# Nanobody variants against DNA polymerase III subunit psi

Target, DNA polymerase III subunit psi: MTTRRDWQLQQLGITQWSLRRPGALQGEIAISIPAHIRLVMVAEEPPALTEPLVSDILRALTLTPDQVLQVTPERVAMLPQGSRCNSWRLGTEEPLLLEGAQVTTPGLDELRANPAARAALWQQICTHEHDFFPSRE

Starting nanobody, numbered sequentially along the chain: QVQLVETGGGLVQPGGSLRLSCAASGFYFMFAPMGWARQVPGKGLEWVSRIDFLGDTEYQDSVKGRFTISRDNAKSTVYLQMNSLKPEDTAVYYCAKEQNSGGEPSTLWGQGTQVTVSS

The predicted pose of the binder on its target:
């Protein structure tokens, strides 16, 4: 149950040792991914997870909002590289060094307006079905 | 506004068939897990079948092999093909949409359509 708090406030949990090293750039400060998180969402302006389209996509993935960690692209480097967690790059193509399924879409306005963008998301989830639904046959 | 409208119910003899339709609007249908539930007279609501956004299906044991759920994303419609109907299948059938309402899992129901199986 006890995990490092994720959210943006978790930056304060980064150890003082990391900040004292001369070569420790902001990108070397790590944010842990709590064990209950099932999806990392990367967005310049992360939407409310109750936004209707986002909520429907999360429900399709059998996720609730508390299982989602939202980060901005400039904070992606703070994630533990090589960690296993599915991810969604919403409106960004910032490189992400996480294992698991990685889906990429345009931003929400385009995703709402463009059926082809929604179909592309659908196809990506389908391609990674075993990563999103590991208990299914 | 989210709407689910069931049609296709009616009176049918045992062994007969019916096809229920659920026209959906007001949400992104292609992502929504959908399903059917029924309320048998004198009993509570029981689930019948479910289809997720990828087309994977699940059925209550009592209807496996007789009922088939399907979806048509282009028409935003869910179907329930009911074959080999039995008197115990008599119920009001409700279309269902799975969702997160206020961040919590919930189910939205339609108004229902009556299916009556009797000789």
């Amino acid at each position: 149950m006890t995990t490092r708090r994720d959210w943006q406030l978790q930056q304060l949990g980064i150890t003082q040792w990391s900040l004292r090293r001369p070569g420790a750039l902001q990108g070397e400060i790590a944010i842990s991914i709590p064990a209950h998180i099932r999806l990392v969402m990367v967005a310049e302006e992360p939407p409310a997870l109750t936004e209707p389209l986002v909520s429907d996509i999360l429900r399709a993935l059998t996720l609730t909002p508390d299982q989602v960690l939202q980060v901005t692209p400039e904070r992606v480097a703070m994630l533990p590289q090589g960690s296993r967690c599915n991810s969604w790059r919403l409106g960004t193509e910032e490189p992400l060094l996480l294992e698991g399924a990685q889906v990429t879409t345009p931003g929400l306005d385009e995703l709402r307006a463009n059926p082809a963008a929604r179909a592309a998301l659908w196809q990506q989830i389908c391609t990674h079905e075993h990563d999103f639904f590991p208990s299914r046959e | 506004q989210v709407q689910l409208v069931e049609t296709g119910g009616g009176l049918v003899q045992p062994g007969g068939s019916l096809r229920l339709s659920c026209a959906a609007s007001g949400f992104y249908f292609m992502f929504a897990p959908m399903g059917w539930a029924r309320q048998v007279p004198g009993k509570g609501l029981e689930w019948v079948s479910r289809i997720d956004f990828l087309g994977d299906t699940e059925y209550q044991d009592s209807v496996k092999g007789r009922f088939t759920i399907s979806r048509d994303n282009a028409k935003s419609t869910v179907y329930l093909q009911m074959n080999s109907l039995k008197p115990e299948d008599t119920a009001v059938y409700y279309c269902a949409k799975e969702q997160n309402s206020g961040g919590e899992p919930s189910t939205l129901w339609g108004q229902g359509t009556q299916v009556t199986v009797s000789s």

All structures and effects described here were computed, and none was measured in an experiment.

## CDR3 and CDR2

The first mutant carried Q99E/T107Y in CDR3. Binder Q99 only grazed target R59, and binder T107 made no lasting contact. With Q99E/T107Y, the modelled complex seemed far more loosely bound. No reliable binding position emerged, and the sparse original contacts did not explain the drop or point to either substitution. The start remained the running best, the design on which each mutant was built until one outranked it.

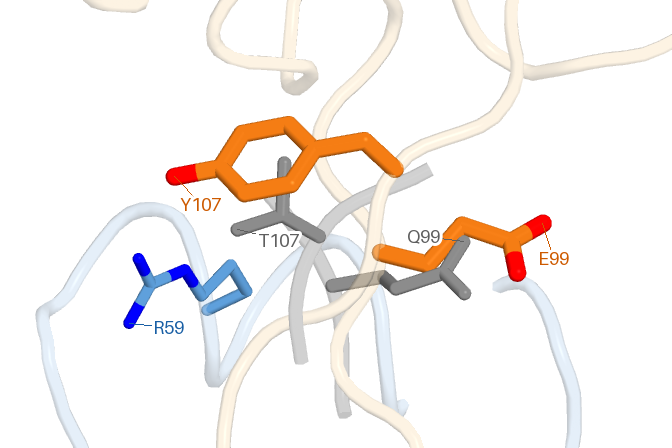
Q99E/T107Y near target R59, with old side chains in gray, new ones in orange and target residues in blue. Here and below, any dashes link polar atoms that lie close in one sampled model; the text follows the consensus of the predictions, so the two can differ.

D52N removed the charge from a CDR2 aspartate that formed a salt bridge with target R136. The prediction was that, should the binder carry D52N, its affinity would fall steeply. The mutant could not be placed with confidence. Asparagine is about the size of aspartate, so the lost charge may have unbalanced this patch, where binder R50 lay near target R136 and binder D56 near target E129, both like-charge pairs.

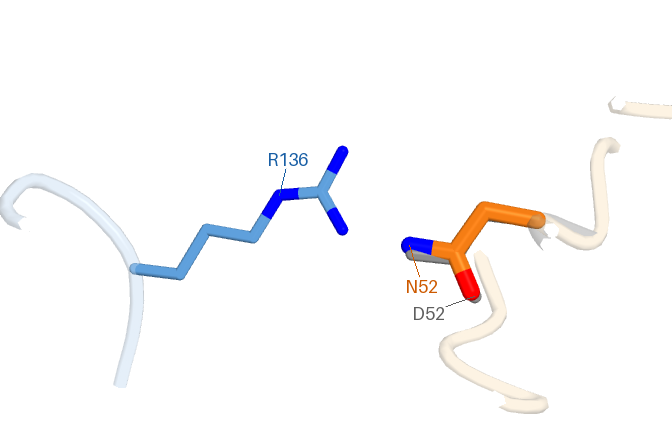
D52N beside target R136, with the mutant laid onto the earlier design's pose.

Q99W put a bulky indole at the CDR3 position that brushed target R59. Were the binder to take on Q99W, the expected result would be a large loss of binding. W99 found no stable partner. Binder M30 traded target W122 for A119, binder P33 left target A60, and binder R50 moved away from target R136. Accommodating tryptophan probably shifted the binder at the expense of packing in CDR1.

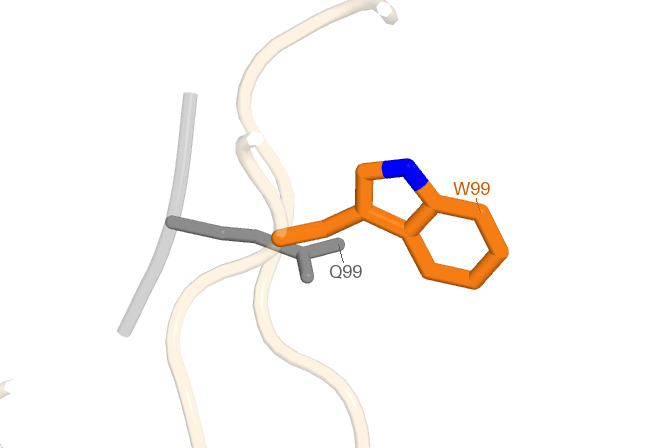
Q99W, with the old binder laid onto the new pose.

F53P replaced a CDR2 phenylalanine that rested against target A60, W122, I125 and F133 and made a backbone hydrogen bond to W122. My guess from the modelling was that F53P greatly weakened binding. No dependable complex was obtained. Proline is short, restricts the backbone and lacks an amide hydrogen, so it may have both emptied this hydrophobic site and distorted the loop.

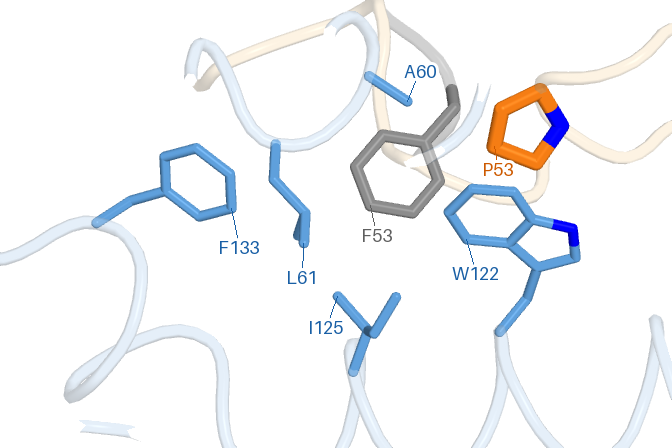
F53P among target A60, L61, W122, I125 and F133.

## CDR1 aromatics and CDR2 charges

F27Y/Y28H altered neighbouring rings in CDR1. Binder F27 lightly touched target D56, while binder Y28 lay against target L53 and R118. F27Y/Y28H, applied to this binder, yielded a looser predicted binder of the target. The nanobody adopted a different pose, in which Y27 had no consistent contact and H28 just reached target R136. The smaller, more polar histidine may have failed to replace the tyrosine's packing, although the two substitutions were not separated.

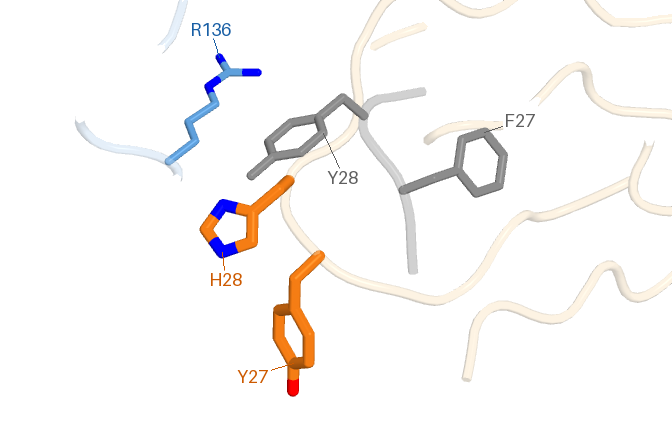
F27Y/Y28H and target R136, with the old binder laid onto the new pose.

D52N/D56S neutralized two of the binder's CDR2 aspartates. Both formed salt bridges with target R136, and binder D56 also sat close to the like-charged target E129. With D52N/D56S, the modelled complex seemed more tightly bound, and this mutant became the running best.

Neither new residue held a steady contact. Binder R50 was no longer close to target R136, and binder L54 lost its contact with target F133. Since D52N alone had fared so poorly, the gain depended on D56S, either by itself or in combination. Relief of the repulsion at target E129 and R136 plausibly outweighed the lost salt bridges, which often contribute little when exposed to water.

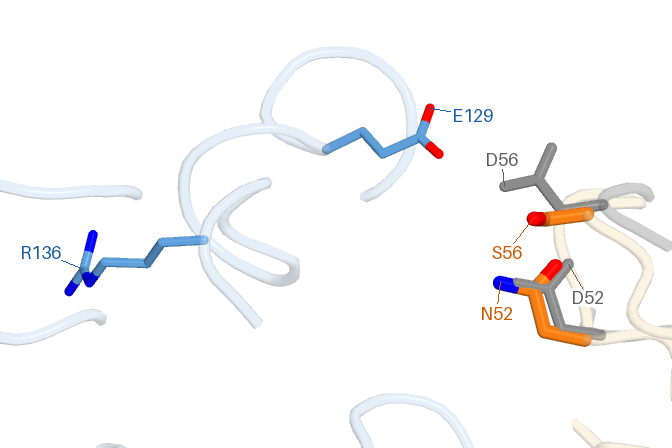
D52N/D56S on the binder, shown with target E129 and R136.

## The target surface from W122 to P65

F53M/G103W exchanged the binder ring seated on target A60, W122, I125 and F133 for methionine, and enlarged a CDR3 glycine that skimmed target T64 and P65. Should the binder carry this pair, its affinity was expected to fall sharply. The model gave no trustworthy placement. Flexible methionine might have packed less firmly, or tryptophan might have strained a loop suited to glycine, but neither effect was isolated.

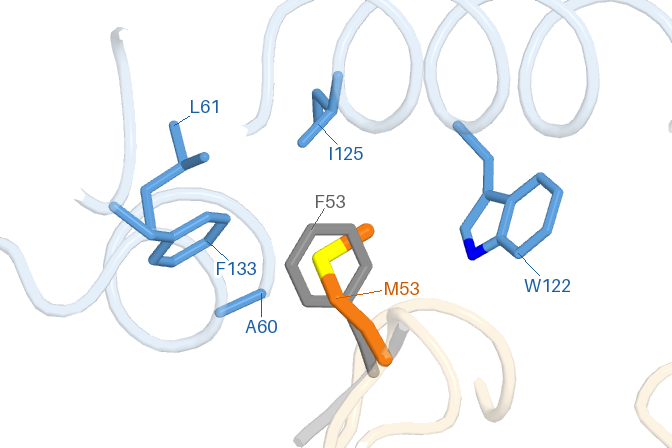
F53M among target A60, L61, W122, I125 and F133.

Y28E introduced an acid in place of the CDR1 tyrosine, which in the running best leaned on target L53 and R118 and had a backbone hydrogen bond to target D56. Were the binder to take on Y28E, the computed result would be a severe loss of binding. Its position on the target became uncertain. Glutamate could in principle pair with target R118, but it probably covered target L53 poorly and brought negative charge too near target D56.

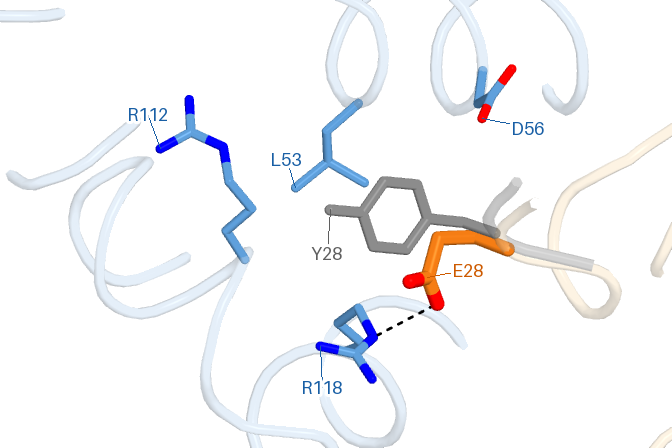
Y28E with target L53, D56, R112 and R118.

M30T shortened a CDR1 side chain that lay along target R118 and W122. My reading of the prediction was that M30T weakened binding substantially. No convincing pose remained. Threonine is polar and branches close to the backbone, so it likely could not reach across the arginine stem and tryptophan ring as methionine had.

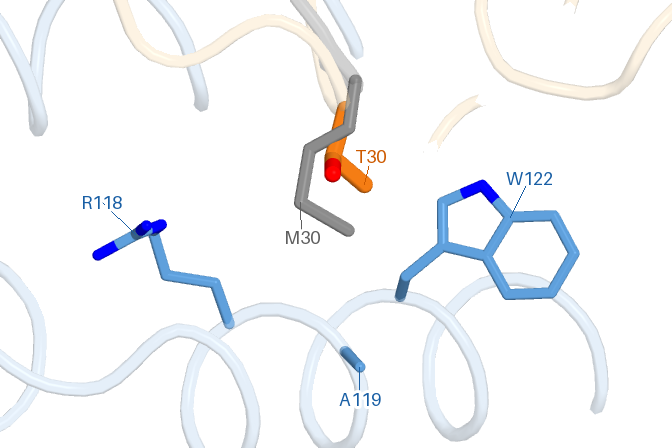
M30T with target R118, A119 and W122.

N100E changed a CDR3 asparagine that sat against target R59 and hydrogen-bonded to the backbone of target L63. Applied to this binder, N100E yielded a much looser binder in the model. E100 only brushed R59, despite their opposite charges. Binder P33 lost target R59 and A60, binder M30 slid from target W122 to A119, and binder L54 regained target F133. Unlike asparagine, a charged glutamate side chain cannot donate a hydrogen bond, which may have cost the loop its anchor.

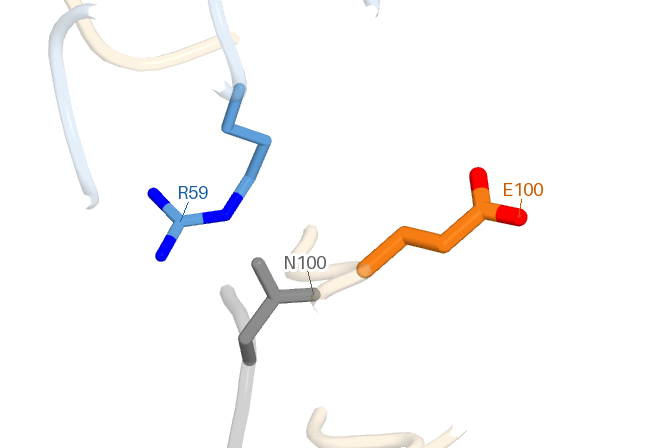
N100E near target R59, with the old binder laid onto the new pose.

M30N/F53W altered two binder residues that shared target W122. M30 also touched target R118, and F53 also touched target A60, I125 and F133. With M30N/F53W, the predicted complex seemed much more loosely bound. The geometry was too uncertain to assign new contacts. Asparagine may have been too short and polar, tryptophan too large, or both.

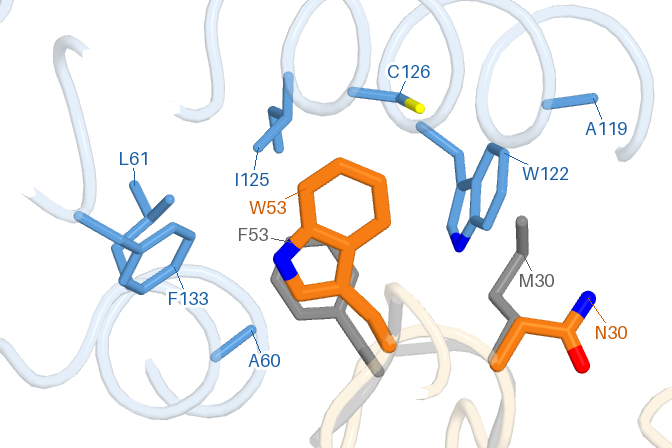
M30N/F53W laid onto the earlier design's pose, with target residues including A60, W122, I125 and F133.

Q99Y placed a phenol ring at the CDR3 position on the fringe of target R59. Should the binder carry Q99Y, its affinity was predicted to rise, so the substitution joined D52N/D56S in the running best. Y99 itself still only grazed R59, but binder N100 gained a hydrogen bond to that arginine and binder Y28 gained packing against target D56. The benefit therefore looked indirect. Tyrosine may have steadied the neighbouring loops in a space where the larger tryptophan had disturbed them.

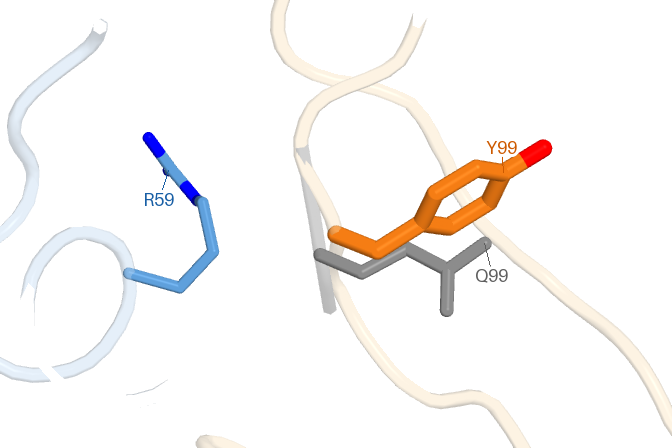
Q99Y beside target R59.

## The hydrophobic patch and its rim

Y28K/F31I replaced two CDR1 aromatics. Binder Y28 contacted target L53, D56 and R118, with a backbone hydrogen bond to D56, while binder F31 nestled among target L53, D56, I57, A60, R118, L121 and W122. Were the binder to take on Y28K/F31I, the predicted result would be a major loss of binding. No well-defined complex was found. Lysine may have been repelled by target R118, and isoleucine may have underfilled the phenylalanine's site, but their shares of the loss were unknown.

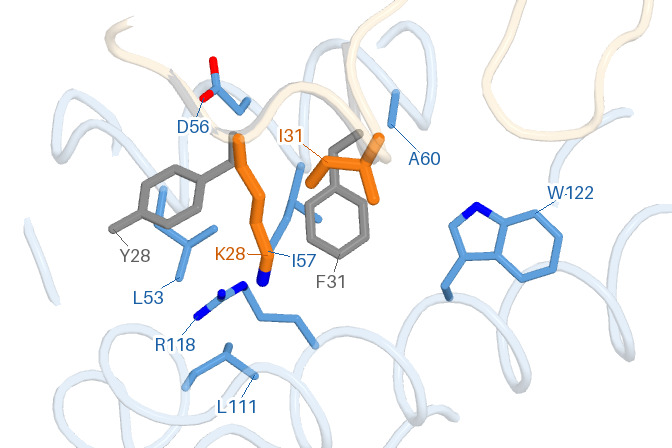
Y28K/F31I laid onto the earlier design's pose, with target residues including L53, D56, I57, R118 and W122.

F53L put a smaller, aliphatic side chain at the CDR2 position facing target A60, W122, I125 and F133. My guess from the computed complex was that F53L strengthened binding, and it was carried into the running best.

Binder L53 kept all those partners and the backbone hydrogen bond to target W122. Its neighbour L54 now reached target I125 and F133, although binder Y28 and F31 stopped packing against target D56. The site evidently did not require an aromatic ring. Leucine probably filled it while letting the adjacent leucine settle closer to the target helix.

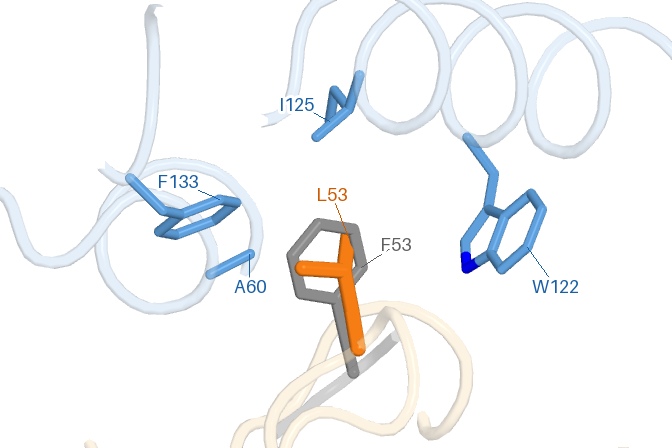
F53L among target A60, W122, I125 and F133.

Y99Q/G103W restored glutamine at the CDR3 position that grazed target R59 and replaced the glycine lying lightly against target T64, P65 and D66. Applied to this binder, the pair yielded a far looser predicted binder. Q99 still brushed R59, and W103 packed against P65 and D66. Binder M30 gained target A119, but binder Y28 lost its backbone hydrogen bond to target D56, and binder L54 lost target W122 and I125. Contact at the rim seemed to come at the expense of the centre, although removing the favourable Y99 could also have contributed.

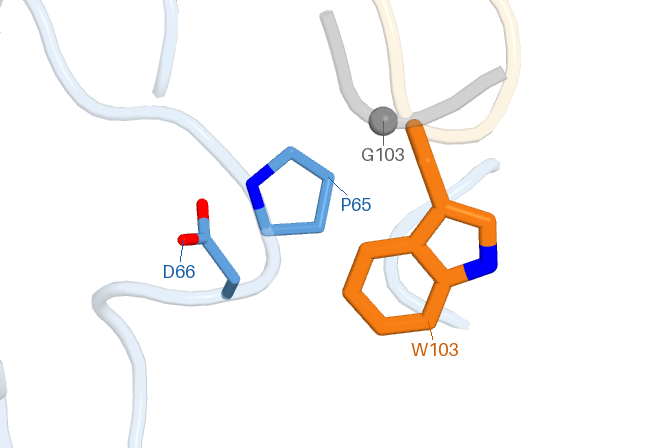
G103W with target P65 and D66.

L53H/L54W changed the binder's adjacent CDR2 leucines. The first covered target A60, W122, I125 and F133, and the second covered target W122, I125, C126, E129 and F133. With L53H/L54W, the computed complex seemed far more loosely bound. The nanobody had no clear placement. A polar histidine in a nonpolar site and an oversized tryptophan beside it were both plausible causes.

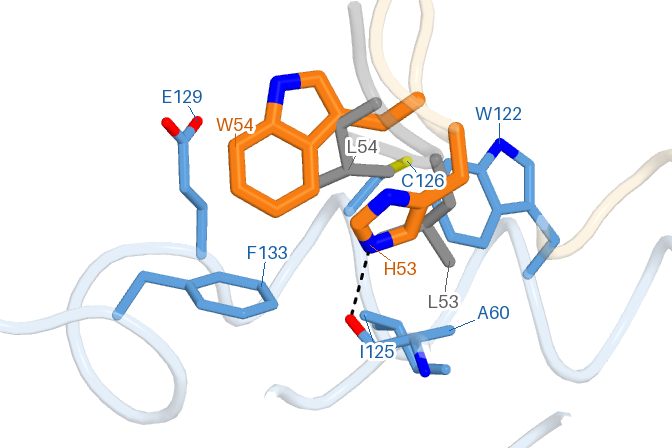
L53H/L54W on the binder, with target A60, W122, I125, C126, E129 and F133.

L54N swapped the binder leucine spanning target W122, I125, C126, E129 and F133 for an amide of similar size. Should the binder carry L54N, its modelled affinity would drop steeply. No new contacts could be read reliably. Because the shape changed little, polarity was the likely cause: asparagine would have to shed water against a largely nonpolar surface with few hydrogen bonds in return.

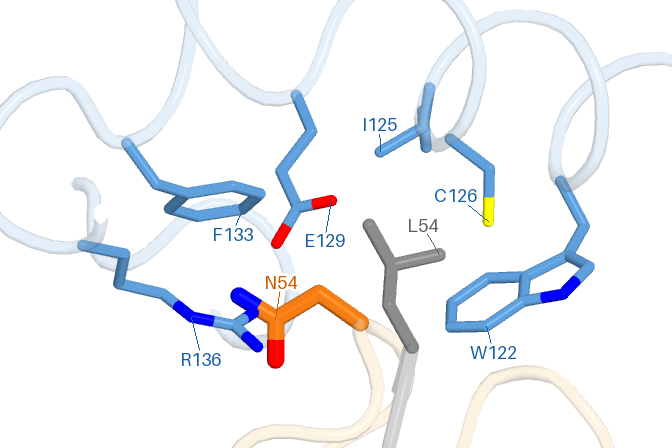
L54N with target W122, I125, C126, E129, F133 and R136.

F27W enlarged a CDR1 ring that made only glancing contact with target D56. Were the binder to take on F27W, the expected result would be a heavy loss of binding. The pose was left unresolved, and the faint original contact did not account for the effect. A phenylalanine here often packs into the nanobody itself, so tryptophan may have deformed the loop presenting binder Y28, M30 and F31.

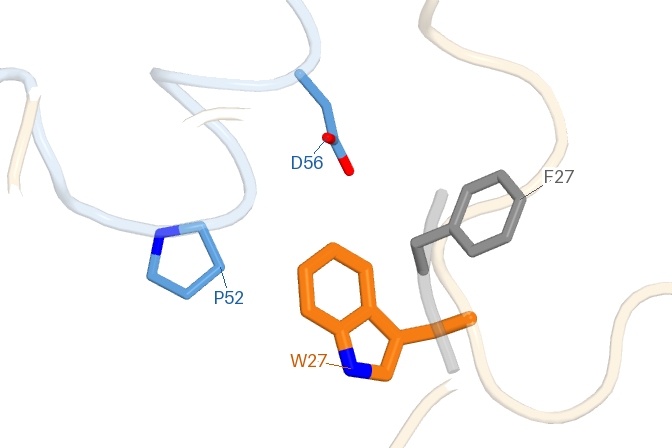
F27W near target P52 and D56, with the mutant laid onto the earlier design's pose.

## The whole interface

The best design overall carried D52N/F53L/D56S/Q99Y. It ranked far above the start in predicted binding, and its interface was modelled with confidence.

Its sequence: QVQLVETGGGLVQPGGSLRLSCAASGFYFMFAPMGWARQVPGKGLEWVSRINLLGSTEYQDSVKGRFTISRDNAKSTVYLQMNSLKPEDTAVYYCAKEYNSGGEPSTLWGQGTQVTVSS

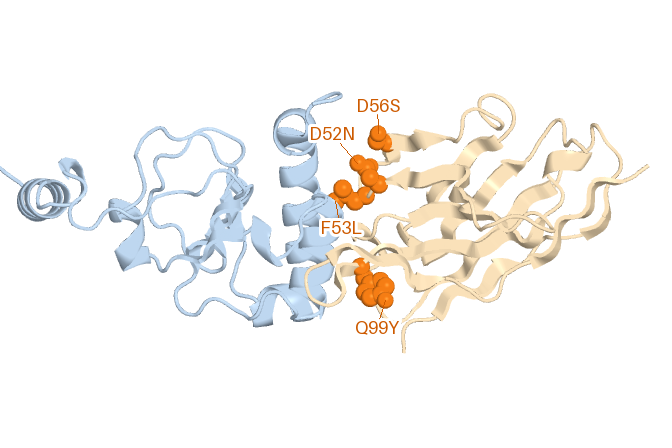
The final complex, with the target in pale blue, the binder in pale orange and the side chains that differ from the start as orange spheres.

The predictions favoured a binder that covered the helical surface around target W122 with well-fitted hydrophobic side chains. In CDR1, that meant aromatic Y28 against target L53 and R118, long and nonpolar M30 against target R118 and W122, and aromatic F31 reaching target I57 and L121, although F31 was never varied alone. In CDR2, leucines at binder positions 53 and 54 did best, together covering target A60, W122, I125, C126 and F133.

The favoured polar contacts came mainly from CDR3. Binder K97 and E98, neither of which was varied, formed salt bridges with target D56 and R59, respectively. The neutral amide of binder N100 hydrogen-bonded to target R59 and the backbone of target L63. Tyrosine was preferred at binder position 99, and the neutral binder pair N52 and S56 was preferred to two aspartates near target E129 and R136.

On the binder, the predictions argued against acids at positions 28 and 100, short polar residues at 30 and 54, proline at 53, and D52N without D56S. Extra bulk also called for caution, since every mutant that introduced a tryptophan, alone or with another substitution, was predicted to bind far more weakly.